Student: The target is an antibiotic biosynthesis monooxygenase from Alphaproteobacteria, and the binder is an antibody variable region.
Target sequence: MTVARVILINVPEENAIEAERVWKAQCAPLMARQQGCRSEKLMKSLDRPGLYISYAEWDSLEDIDRYRESTDHESIQSETRALQGARAVVWCYQIID
Starting binder, heavy then light chain: VH: QVQLQESGGGLVQPRGSLKLSCAASGFTFPFFIFNWVRQAPGKGLEWVARISSSSNNYATYYADSVRDRFTISRDDSQSMLYLQMNNLKTEDTGIYYCVREGFEEEDVYWGQGTTLTVSS VL: DIQLTQSPSSLAVSAGEKVTMNCKSSQNLLENNLGLYALAWYRQKPGQSPKLLIYWGFLRHSGVPDRFTGSGSGTDFTLTISSVQAEDLAVYYCKQDDYPWTFGGGTKLEIK

Here is the predicted structure of the unmutated complex.
């Protein structure tokens, strides 16, 4: 059962370029290597400066749970926290065919 | 399992000093931000101090009520958080909680607390 | 600093009854781009540390029963317990998530 993990991320506009750099360099490679992670994409809002979505498809919730307990997840959280004022909310969806 | 255990509370006279410790386990301590939050007897919760990780150069922040009297610090090699409290006042009496702050709002963990009593 | 005012300061109800408690903020807590309010609810049982119940105004923390509901908008927020159980005896605090963190004064819930 494929699961979509959606992270809605708001970054202060003055930090947006640095946030993109950090995500591309540090966060996306670690997430993409996780067992069960099929894909990850960072999307930039065309309507609201500083708003992003990290969209990732996973093989299962169990793979997401293992990732969330991993040191790699802690590292990603630490790198994202370094971006002053960044905030996020996470949603998980079952993909309905 | 994430665990946070505070220690070092006790009875201290006004103008005295005391150092609180918080021993952490079950997670990668250097990656997280930490706070102290206190609760006076029979009262609500008050944020006291915050210390960031190395990714923000260990920046520290203090409530106005404790600024220049309290110092938050951490030892990442021993997974320890500290609160040095100087020039203590009776209004500093309460339970002190060590709080781990993650990036996501739901990623927050509280210790069990240690009690400080400032009394003549 | 953002001031949070909780009401009532205490209340007592019978098991099975519905409980509503309020938290009012001195400032709008909306995070515009996320469309969520930076407001959390905590439960502190006697002799225990606070436990997160609700975050972002309405999201239940893992393991929190669905009888707990967060609602509200702008500056006015509500925690509702749809059918109170004996284990819900506690003090409930709202907290706003901007820095510095501030907490409401608490609402003490007693079970008759």
């Amino acid at each position: 059962m494929t699961v979509a993990r959606v992270i809605l991320i708001n970054v202060p506009e003055e930090n947006a370029i640095e946030a993109e750099r950090v995500w591309k360099a540090q966060c996306a490679p670690l997430m993409a290597r996780q067992q069960g992670c099929r894909s990850e994409k960072l999307m930039k809002s065309l309507d609201r400066p500083g708003l992003y979505i990290s969209y990732a498809e996973w093989d299962s919730l169990e793979d997401i749970d293992r990732y969330r307990e991993s040191t790699d997840h802690e590292s990603i959280q630490s790198e994202t926290r370094a971006l002053q004022g960044a905030r996020a909310v996470v949603w998980c969806y079952q993909i309905i065919d | 399992q994430v665990q946070l255990q505070e220690s070092g509370g006790g009875l201290v006279q006004p103008r005295g000093s005391l150092k609180l410790s918080c021993a952490a386990s079950g997670f990668t301590f250097p990656f997280f931000i930490f706070n102290w939050v206190r609760q006076a007897p029979g009262k609500g919760l008050e944020w006291v101090a915050r210390i960031s990780s190395s990714s923000n150069n260990y920046a520290t922040y203090y409530a106005d009520s404790v600024r220049d009297r309290f110092t938050i610090s951490r030892d990442d090699s021993q997974s320890m958080l500290y609160l040095q409290m100087n020039n203590l006042k009776t209004e500093d009496t309460g339970i002190y909680y060590c709080v781990r702050e993650g990036f996501e709002e739901e990623d927050v963990y509280w210790g069990q607390g240690t009690t400080l009593t400032v009394s003549s | 600093d953002i001031q949070l005012t909780q009401s009532p300061s205490s209340l007592a109800v019978s098991a099975g009854e519905k409980v509503t408690m309020n938290c009012k903020s001195s400032q709008n807590l909306l995070e515009n781009n996320l469309g969520l309010y930076a407001l959390a609810w905590y439960r502190q049982k006697p002799g225990q540390s606070p436990k997160l119940l609700i975050y972002w105004g309405f999201l239940r923390h893992s393991g929190v029963p669905d009888r707990f509901t967060g609602s509200g908008s702008g500056t006015d927020f509500t925690l509702t317990i749809s059918s109170v159980q004996a284990e819900d005896l506690a003090v409930y605090y709202c907290k706003q998530d901007d820095y510095p963190w501030t907490f409401g004064g608490g609402t003490k819930l007693e079970i008759k």
Where does the binder sit, and how is that known?

Tutor: Everything here, structure and binding outcome alike, is inferred by computation; nothing was measured. Numbering is sequential along each chain. The modelled site joins a target helix, running from Arg68 to Ala82, to neighboring strands that carry Arg5, Ile7, Leu8, Asn10, Arg87, Ala88, Val89 and Trp91. It is rich in arginine, with greasy patches between. The heavy chain covers the helix and reaches the strands through CDR-H3, where Glu101, Glu104, Glu105 and Glu106 form salt bridges with target arginines. The light chain lies over the strands, with Leu34 among Leu8, Asn10 and Arg87. Each mutant is compared with the current lead, which at first is the starting binder.

Student: If you tried tryptophan in place of heavy-chain Ile33, in CDR-H1, what would you anticipate for binding?

Tutor: A large predicted improvement, so Trp33 joins the lead. Both side chains rest against target Arg81, but tryptophan probably covers more of that long side chain with its broad aromatic surface. Heavy-chain Glu101 also gains a backbone hydrogen bond to Arg81.

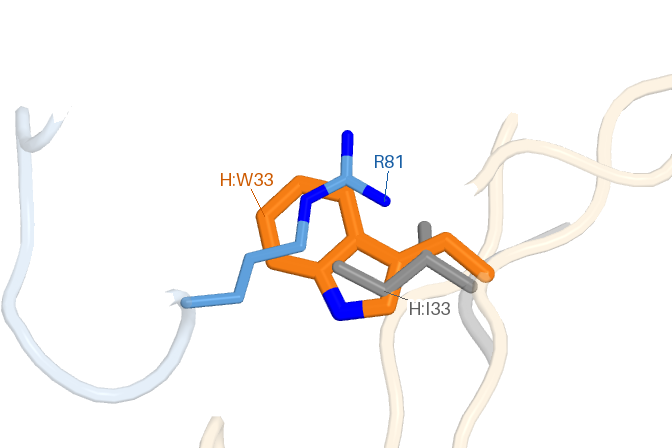
Tryptophan in place of heavy-chain Ile33 beside target Arg81, with the old side chain in gray, the new one in orange and target residues in blue. Here and below, any dashes link polar atoms that lie close in one sampled model; the text counts only contacts that most of the models share.

Student: Which direction does binding move with three mutations together: valine in place of heavy-chain Phe27, isoleucine in place of heavy-chain Thr28, and histidine in place of light-chain Leu34?

Tutor: Sharply downward, by prediction, and the current lead stands. In the lead, Phe27 grazes target Glu74, Thr28 hydrogen-bonds to Glu74 through both backbone and side chain, and Leu34 nestles against target Leu8, Asn10, Arg87 and Ala88. The mutant has no reliable modelled placement, so its new contacts can't be read. Isoleucine cannot make the side-chain hydrogen bond and histidine is more polar than leucine, but the blame can't be divided.

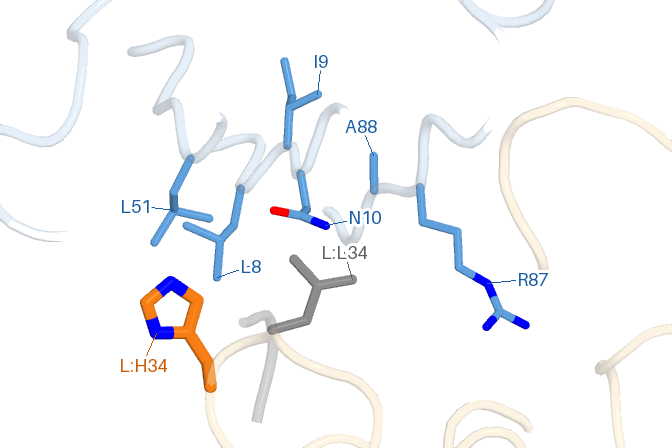
Histidine in place of light-chain Leu34, laid onto the earlier pose near target Leu8, Ile9, Asn10, Leu51, Arg87 and Ala88.

Student: How would this set change the interaction: alanine in place of heavy-chain Thr28, asparagine in place of heavy-chain Phe32, asparagine in place of heavy-chain Ser52, and isoleucine in place of light-chain Leu59?

Tutor: It would weaken it, according to the prediction, so none is kept. Ala28 retains the backbone hydrogen bond to target Glu74 but loses the side-chain one. Phe32 lies against Glu74, while Asn32 only grazes it. Position 52 has no steady contact either way, and Ile59 still meets target Trp91, as leucine did. A looser hold on Glu74 is the likeliest reason, though the mutations weren't separated.

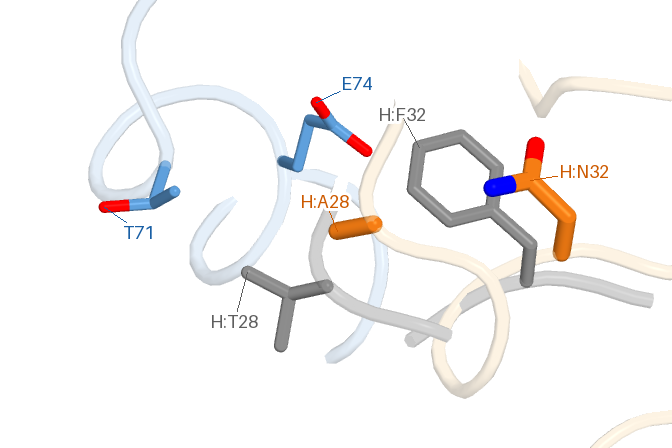
Alanine in place of heavy-chain Thr28 and asparagine in place of heavy-chain Phe32, near target Thr71 and Glu74.

Student: Might the mutant with proline in place of light-chain Ala38, in CDR-L1, be expected to bind more poorly?

Tutor: Yes, much poorer binding is predicted, and Ala38 stays. Neither residue does more than brush target Arg87. The losses are nearby: light-chain Glu31 gives up its salt bridge with Arg87, and Leu34 no longer rests on Asn10 or Arg87. Proline restricts the backbone, so it probably disturbs the loop that holds those two residues in place.

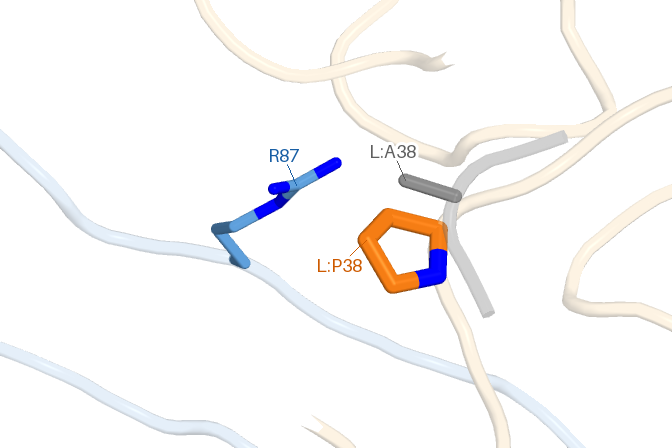
Proline in place of light-chain Ala38, near target Arg87.

Student: Is this mutant a stronger binder than the current lead: tyrosine in place of heavy-chain Phe32, arginine in place of heavy-chain Asn56, glutamine in place of heavy-chain Glu105, and glutamine in place of light-chain Leu34?

Tutor: No, it is predicted to be far weaker, and the lead is unchanged. Tyr32 keeps the contact with target Glu74 and adds a hydrogen bond. Arg56 shifts from the edge of Arg81 and Ala82 to Gln84. Gln105 loses the salt bridge with Arg87, and Gln34 merely skims the strand residues that Leu34 pressed against. Light-chain Asn33 also loses its hydrogen bonds to Asn10 and Arg48. Polar glutamine probably suits the greasy spot at 34 poorly, but no single mutation can be held responsible.

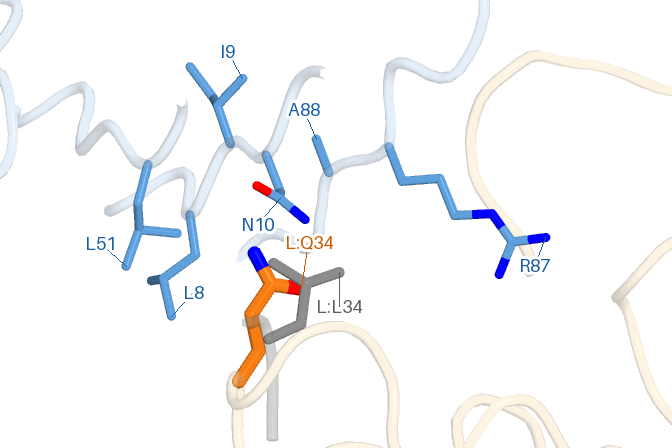
Glutamine in place of light-chain Leu34, near target Leu8, Ile9, Asn10, Leu51, Arg87 and Ala88.

Student: What would you anticipate from alanine in place of heavy-chain Gly102, glutamic acid in place of light-chain Asn32, and isoleucine in place of light-chain Leu59?

Tutor: Essentially no change is predicted, and the current lead is kept as it was. Ala102 loses Gly102's backbone hydrogen bond to target Arg81. Glu32 skims Arg48 just as asparagine did, and Ile59 still sits on Trp91. Elsewhere, Glu101 keeps its salt bridge with Arg81 but loses other contacts there, while heavy-chain Phe31 gains a backbone hydrogen bond to Ser78 and Asn56 gains one to the backbone of Ala82. These gains and losses may roughly cancel.

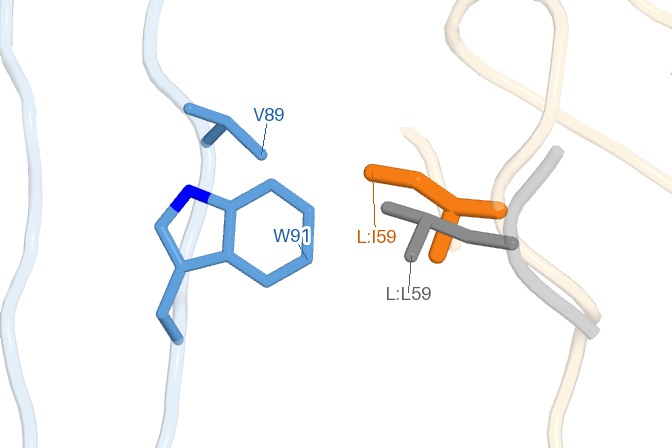
Isoleucine in place of light-chain Leu59, near target Val89 and Trp91.

Student: Which way does binding go with phenylalanine in place of heavy-chain Glu101, proline in place of light-chain Leu34, glycine in place of light-chain Ala38, and alanine in place of light-chain Tyr99?

Tutor: Steeply downward in the prediction, so all four are dropped. In the lead, Glu101 holds target Arg81 with a salt bridge, and Leu34 fills the greasy spot by Leu8 and Ala88. Ala38 only brushes Arg87, and Tyr99 has no steady contact. The mutant's pose is too uncertain to show what replaces them. Losing the negative charge opposite Arg81 is a plausible cause, but not an isolated one.

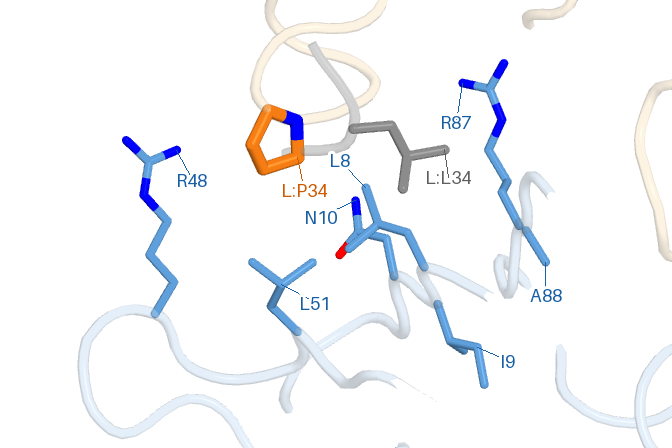
Proline in place of light-chain Leu34, near target Leu8, Ile9, Asn10, Arg48, Leu51, Arg87 and Ala88.

Student: How would leucine in place of heavy-chain Phe103, tyrosine in place of heavy-chain Glu104, and isoleucine in place of light-chain Leu34 change the interaction?

Tutor: They would strengthen it, by prediction, and all three enter the lead. Leu103 stays against target Gln77, Thr80, Arg81 and Ala88 but gives up Phe103's contact with Ala86 and Arg87. Tyr104 trades a salt bridge with Arg5 for contact with Ile7, Ala88 and Val90, and stays on Gln77. Ile34 keeps most of leucine's neighbors. Tyrosine's aromatic ring probably suits that greasy strand surface, though the three changes came together.

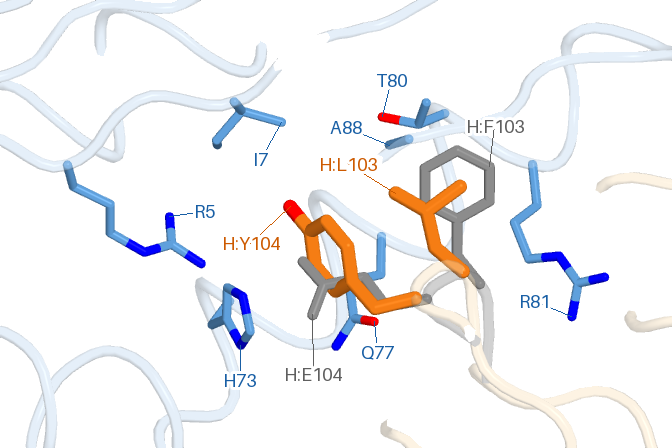
Leucine in place of heavy-chain Phe103 and tyrosine in place of heavy-chain Glu104, near target Arg5, Ile7, His73, Gln77, Thr80, Arg81 and Ala88.

Student: Might poorer binding be expected from this mutant: alanine in place of heavy-chain Gly102, glutamic acid in place of heavy-chain Tyr104, proline in place of heavy-chain Glu105, and leucine in place of light-chain Ile34?

Tutor: Yes, poorer binding is predicted, and the lead stays put. Ala102 keeps the backbone hydrogen bond to target Arg81 this time, and Leu34 has the same contacts as isoleucine. Glu104 forms salt bridges with Arg5 and Arg68 but leaves Ile7 and Ala88. Pro105 loses the salt bridge with Arg87. The new charge pairs probably don't make up for the whole set of losses.

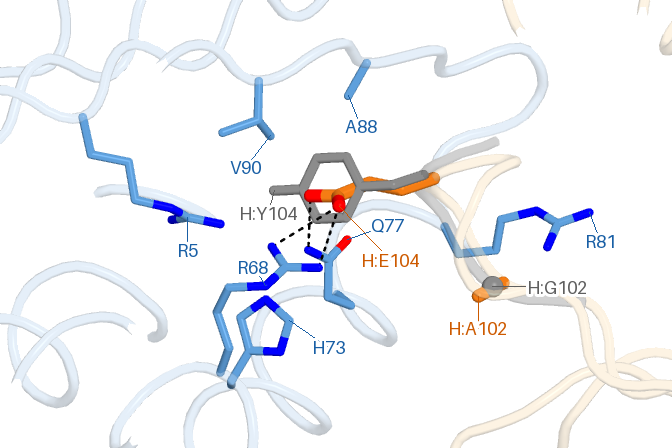
Glutamic acid in place of heavy-chain Tyr104 and alanine in place of heavy-chain Gly102, near target Arg5, Arg68, His73, Gln77, Arg81, Ala88 and Val90.

Student: Is the mutant with arginine in place of heavy-chain Gly102, threonine in place of light-chain Asn32, leucine in place of light-chain Ile34, and leucine in place of light-chain Trp56 stronger than the lead?

Tutor: No, far weaker by prediction, and nothing carries over. Arg102 reaches target His73 and Gln77 but loses glycine's backbone hydrogen bond to Arg81. Thr32 gains a backbone hydrogen bond to Arg48, and Leu34 matches isoleucine. Leu56 keeps Val89 but loses Trp56's contact with Arg87. An added positive charge beside an arginine-rich surface is a likely handicap, though the mutations aren't separated.

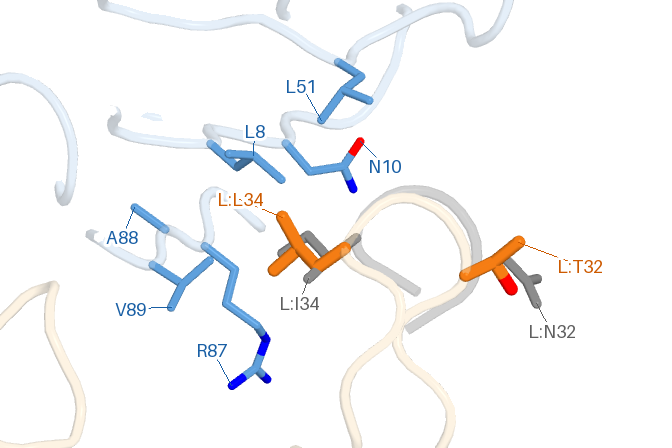
Leucine in place of light-chain Ile34 and threonine in place of light-chain Asn32, near target Leu8, Asn10, Leu51, Arg87, Ala88 and Val89.

Student: What do you anticipate for glutamic acid in place of heavy-chain Gly102, aspartic acid in place of heavy-chain Tyr104, phenylalanine in place of heavy-chain Glu105, and phenylalanine in place of light-chain Trp56?

Tutor: A large predicted decline; the lead holds. Glu102 preserves the backbone hydrogen bond to target Arg81. Asp104 keeps Ala88 and Val90 but loses Ile7 and Gln77. Phe105 gives up the salt bridge with Arg87, and Phe56 loses contact with Arg87 while keeping Val89. New salt bridges from heavy-chain Glu106 and Asp107 to Arg68 don't rescue it. Short, charged aspartic acid is probably a poor stand-in for tyrosine, though it isn't tested alone.

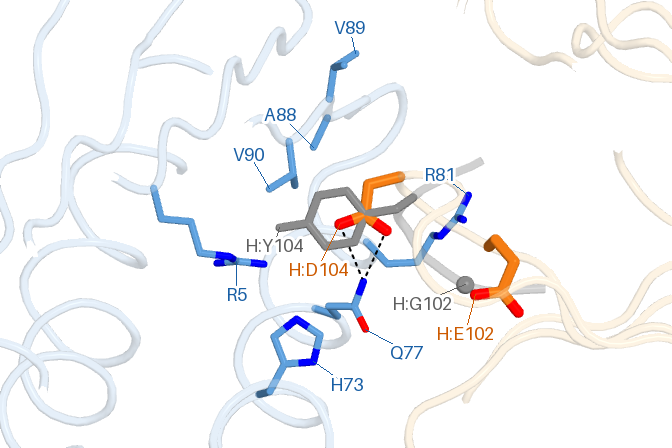
Aspartic acid in place of heavy-chain Tyr104 and glutamic acid in place of heavy-chain Gly102, near target Arg5, His73, Gln77, Arg81, Ala88, Val89 and Val90.

Student: Which direction for tyrosine in place of heavy-chain Phe31, alanine in place of heavy-chain Ser53, leucine in place of heavy-chain Gly102, and isoleucine in place of heavy-chain Tyr104?

Tutor: Far downward, by prediction, so the lead is unchanged. Tyr31 keeps phenylalanine's place on target Glu74, Ser75 and Ser78, and Ala53 loses only a faint touch on Ser78. Leu102 swaps the backbone hydrogen bond to Arg81 for contact with Gln77. Ile104 stays on Gln77 and Val90 but leaves Ile7 and Ala88. Isoleucine is greasy but smaller than tyrosine and not aromatic, which may explain part of the loss.

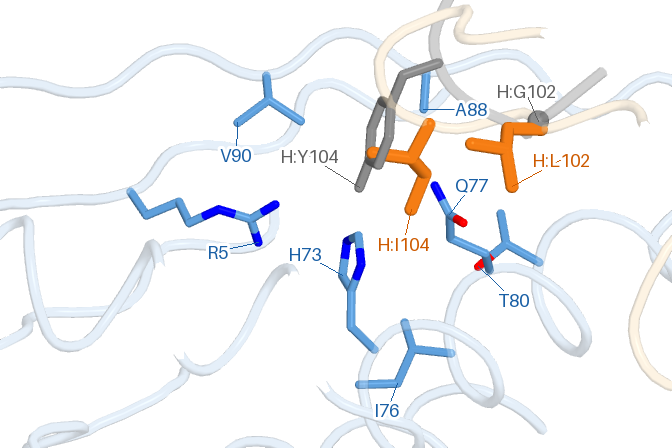
Isoleucine in place of heavy-chain Tyr104 and leucine in place of heavy-chain Gly102, near target Arg5, His73, Ile76, Gln77, Thr80, Ala88 and Val90.

Student: How would tyrosine in place of heavy-chain Leu103 alone change the interaction?

Tutor: It would weaken it, the prediction says, and Leu103 remains. The direct contacts don't explain this: Tyr103 keeps all of leucine's neighbors, adds target Ala86 and Arg87, and gains hydrogen bonds. Nearby, though, Tyr104 leaves Ile7, and light-chain Asn33 loses its hold on Arg48. The bulkier side chain may be crowding its neighbors.

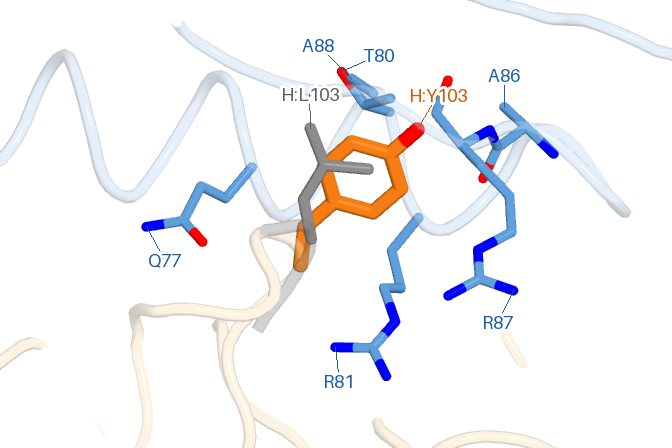
Tyrosine in place of heavy-chain Leu103, near target Gln77, Thr80, Arg81, Ala86, Arg87 and Ala88.

Student: Would aspartic acid in place of heavy-chain Leu103 be expected to give poorer binding?

Tutor: Yes, much poorer, by prediction, and leucine stays again. Asp103 keeps target Gln77 but loses Thr80, Arg81 and Ala88. Glu101 retains its salt bridge with Arg81 but loses its other contacts there. Aspartic acid is short and charged, so it probably can't replace leucine's greasy contact.

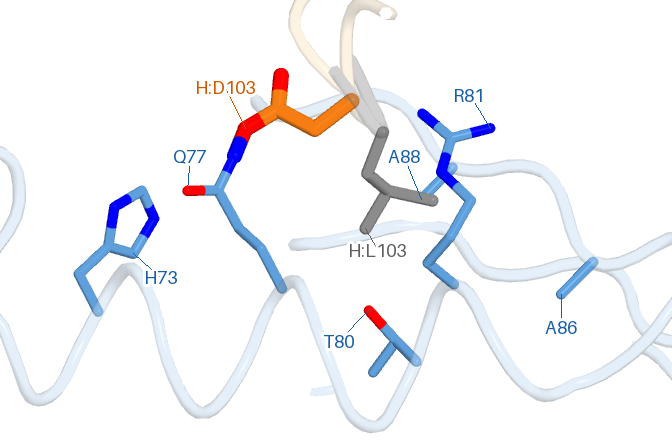
Aspartic acid in place of heavy-chain Leu103, near target His73, Gln77, Thr80, Arg81, Ala86 and Ala88.

Student: Is the mutant with serine in place of heavy-chain Phe32, phenylalanine in place of heavy-chain Leu103, and phenylalanine in place of heavy-chain Glu105 stronger than the lead?

Tutor: No, it is predicted to be far weaker, and the lead stands. Ser32 has no steady contact, where Phe32 covered target Glu74. Phe103 regains Ala86 and Arg87, yet Tyr104 again leaves Ile7. Phe105 loses the salt bridge with Arg87. Serine is probably too small to reach Glu74 well, but the three effects can't be separated.

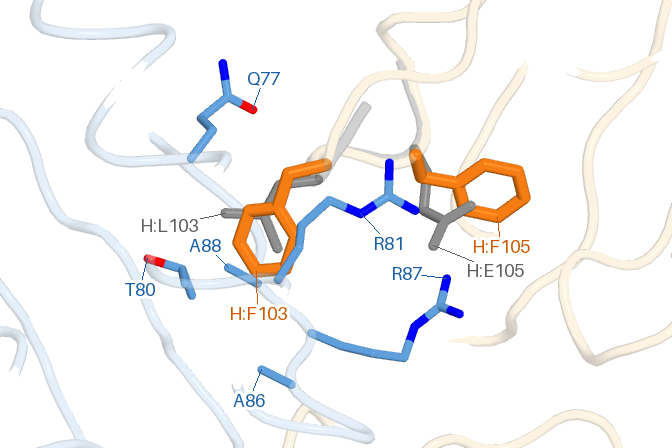
Phenylalanine in place of heavy-chain Leu103 and of heavy-chain Glu105, near target Gln77, Thr80, Arg81, Ala86, Arg87 and Ala88.

Student: What would you anticipate from tyrosine in place of heavy-chain Phe32, aspartic acid in place of light-chain Glu31, leucine in place of light-chain Ile34, and isoleucine in place of light-chain Leu59?

Tutor: An improvement is predicted, and all four are adopted. Tyr32 still covers target Glu74 and adds a hydrogen bond. Asp31 keeps the salt bridge with Arg87 and gains a hydrogen bond to Asn10. Leu34 repeats isoleucine's contacts, and Ile59 settles more firmly on Trp91. Glu105 loses its salt bridge with Arg87, so the gain comes despite a cost. The added polar contacts at 32 and 31 are a reasonable explanation, but the credit is shared.

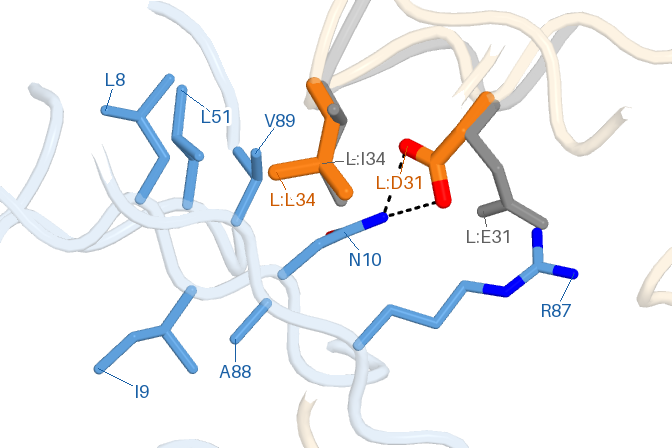
Leucine in place of light-chain Ile34 and aspartic acid in place of light-chain Glu31, near target Leu8, Ile9, Asn10, Leu51, Arg87, Ala88 and Val89.

Student: Which design ends up best, and what does it carry?

Tutor: That last mutant is the overall best, predicted to bind far better than the starting binder. It carries heavy-chain Tyr32, Trp33, Leu103 and Tyr104, and light-chain Asp31 and Ile59. Light-chain position 34 is back to its original leucine.
Final binder, heavy then light chain: VH: QVQLQESGGGLVQPRGSLKLSCAASGFTFPFYWFNWVRQAPGKGLEWVARISSSSNNYATYYADSVRDRFTISRDDSQSMLYLQMNNLKTEDTGIYYCVREGLYEEDVYWGQGTTLTVSS VL: DIQLTQSPSSLAVSAGEKVTMNCKSSQNLLDNNLGLYALAWYRQKPGQSPKLLIYWGFIRHSGVPDRFTGSGSGTDFTLTISSVQAEDLAVYYCKQDDYPWTFGGGTKLEIK

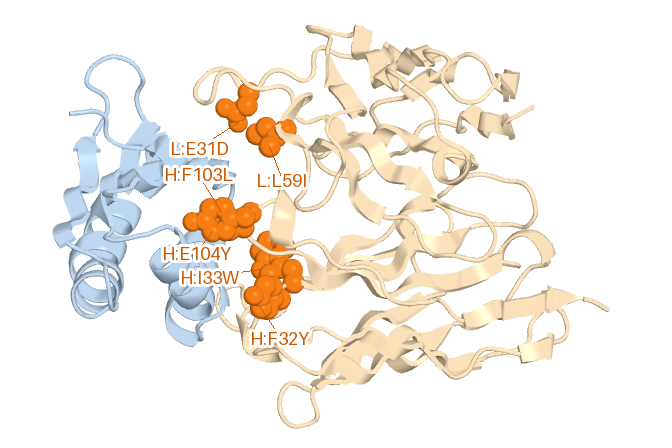
The whole final complex, with the target in pale blue, the binder in pale orange, and the side chains that differ from the start as orange spheres.

Student: So what does this target want from a binder?

Tutor: The predictions favor a large aromatic at heavy-chain 33, over target Arg81; tryptophan there is the clearest single gain. Beside it, an acid at heavy-chain 101 pairs with Arg81, though its loss was seen only among other changes. Near Glu74, they favor Thr28 and an aromatic at 32, with tyrosine able to add a hydrogen bond.

In CDR-H3, position 103 seems to want a medium-sized greasy side chain: alone, tyrosine is predicted to be worse than leucine and aspartic acid much worse. Position 104 seems to want tyrosine against Ile7, Ala88 and Val90, since glutamic acid, aspartic acid and isoleucine all appear in weaker sets. Position 102 is probably best left small.

On the light chain, the predictions favor leucine or isoleucine at position 34, an acid facing Arg87 at position 31, and probably tryptophan at position 56. Leucine and isoleucine both seem to serve at 59.

Avoid proline at light-chain 38, which is predicted to be harmful by itself. Be wary of polar side chains at light-chain 34 and of extra positive charge near the arginines, though those warnings come from combined mutations. Above all, don't just count contacts: tyrosine at 103 gains several and is still predicted to bind worse.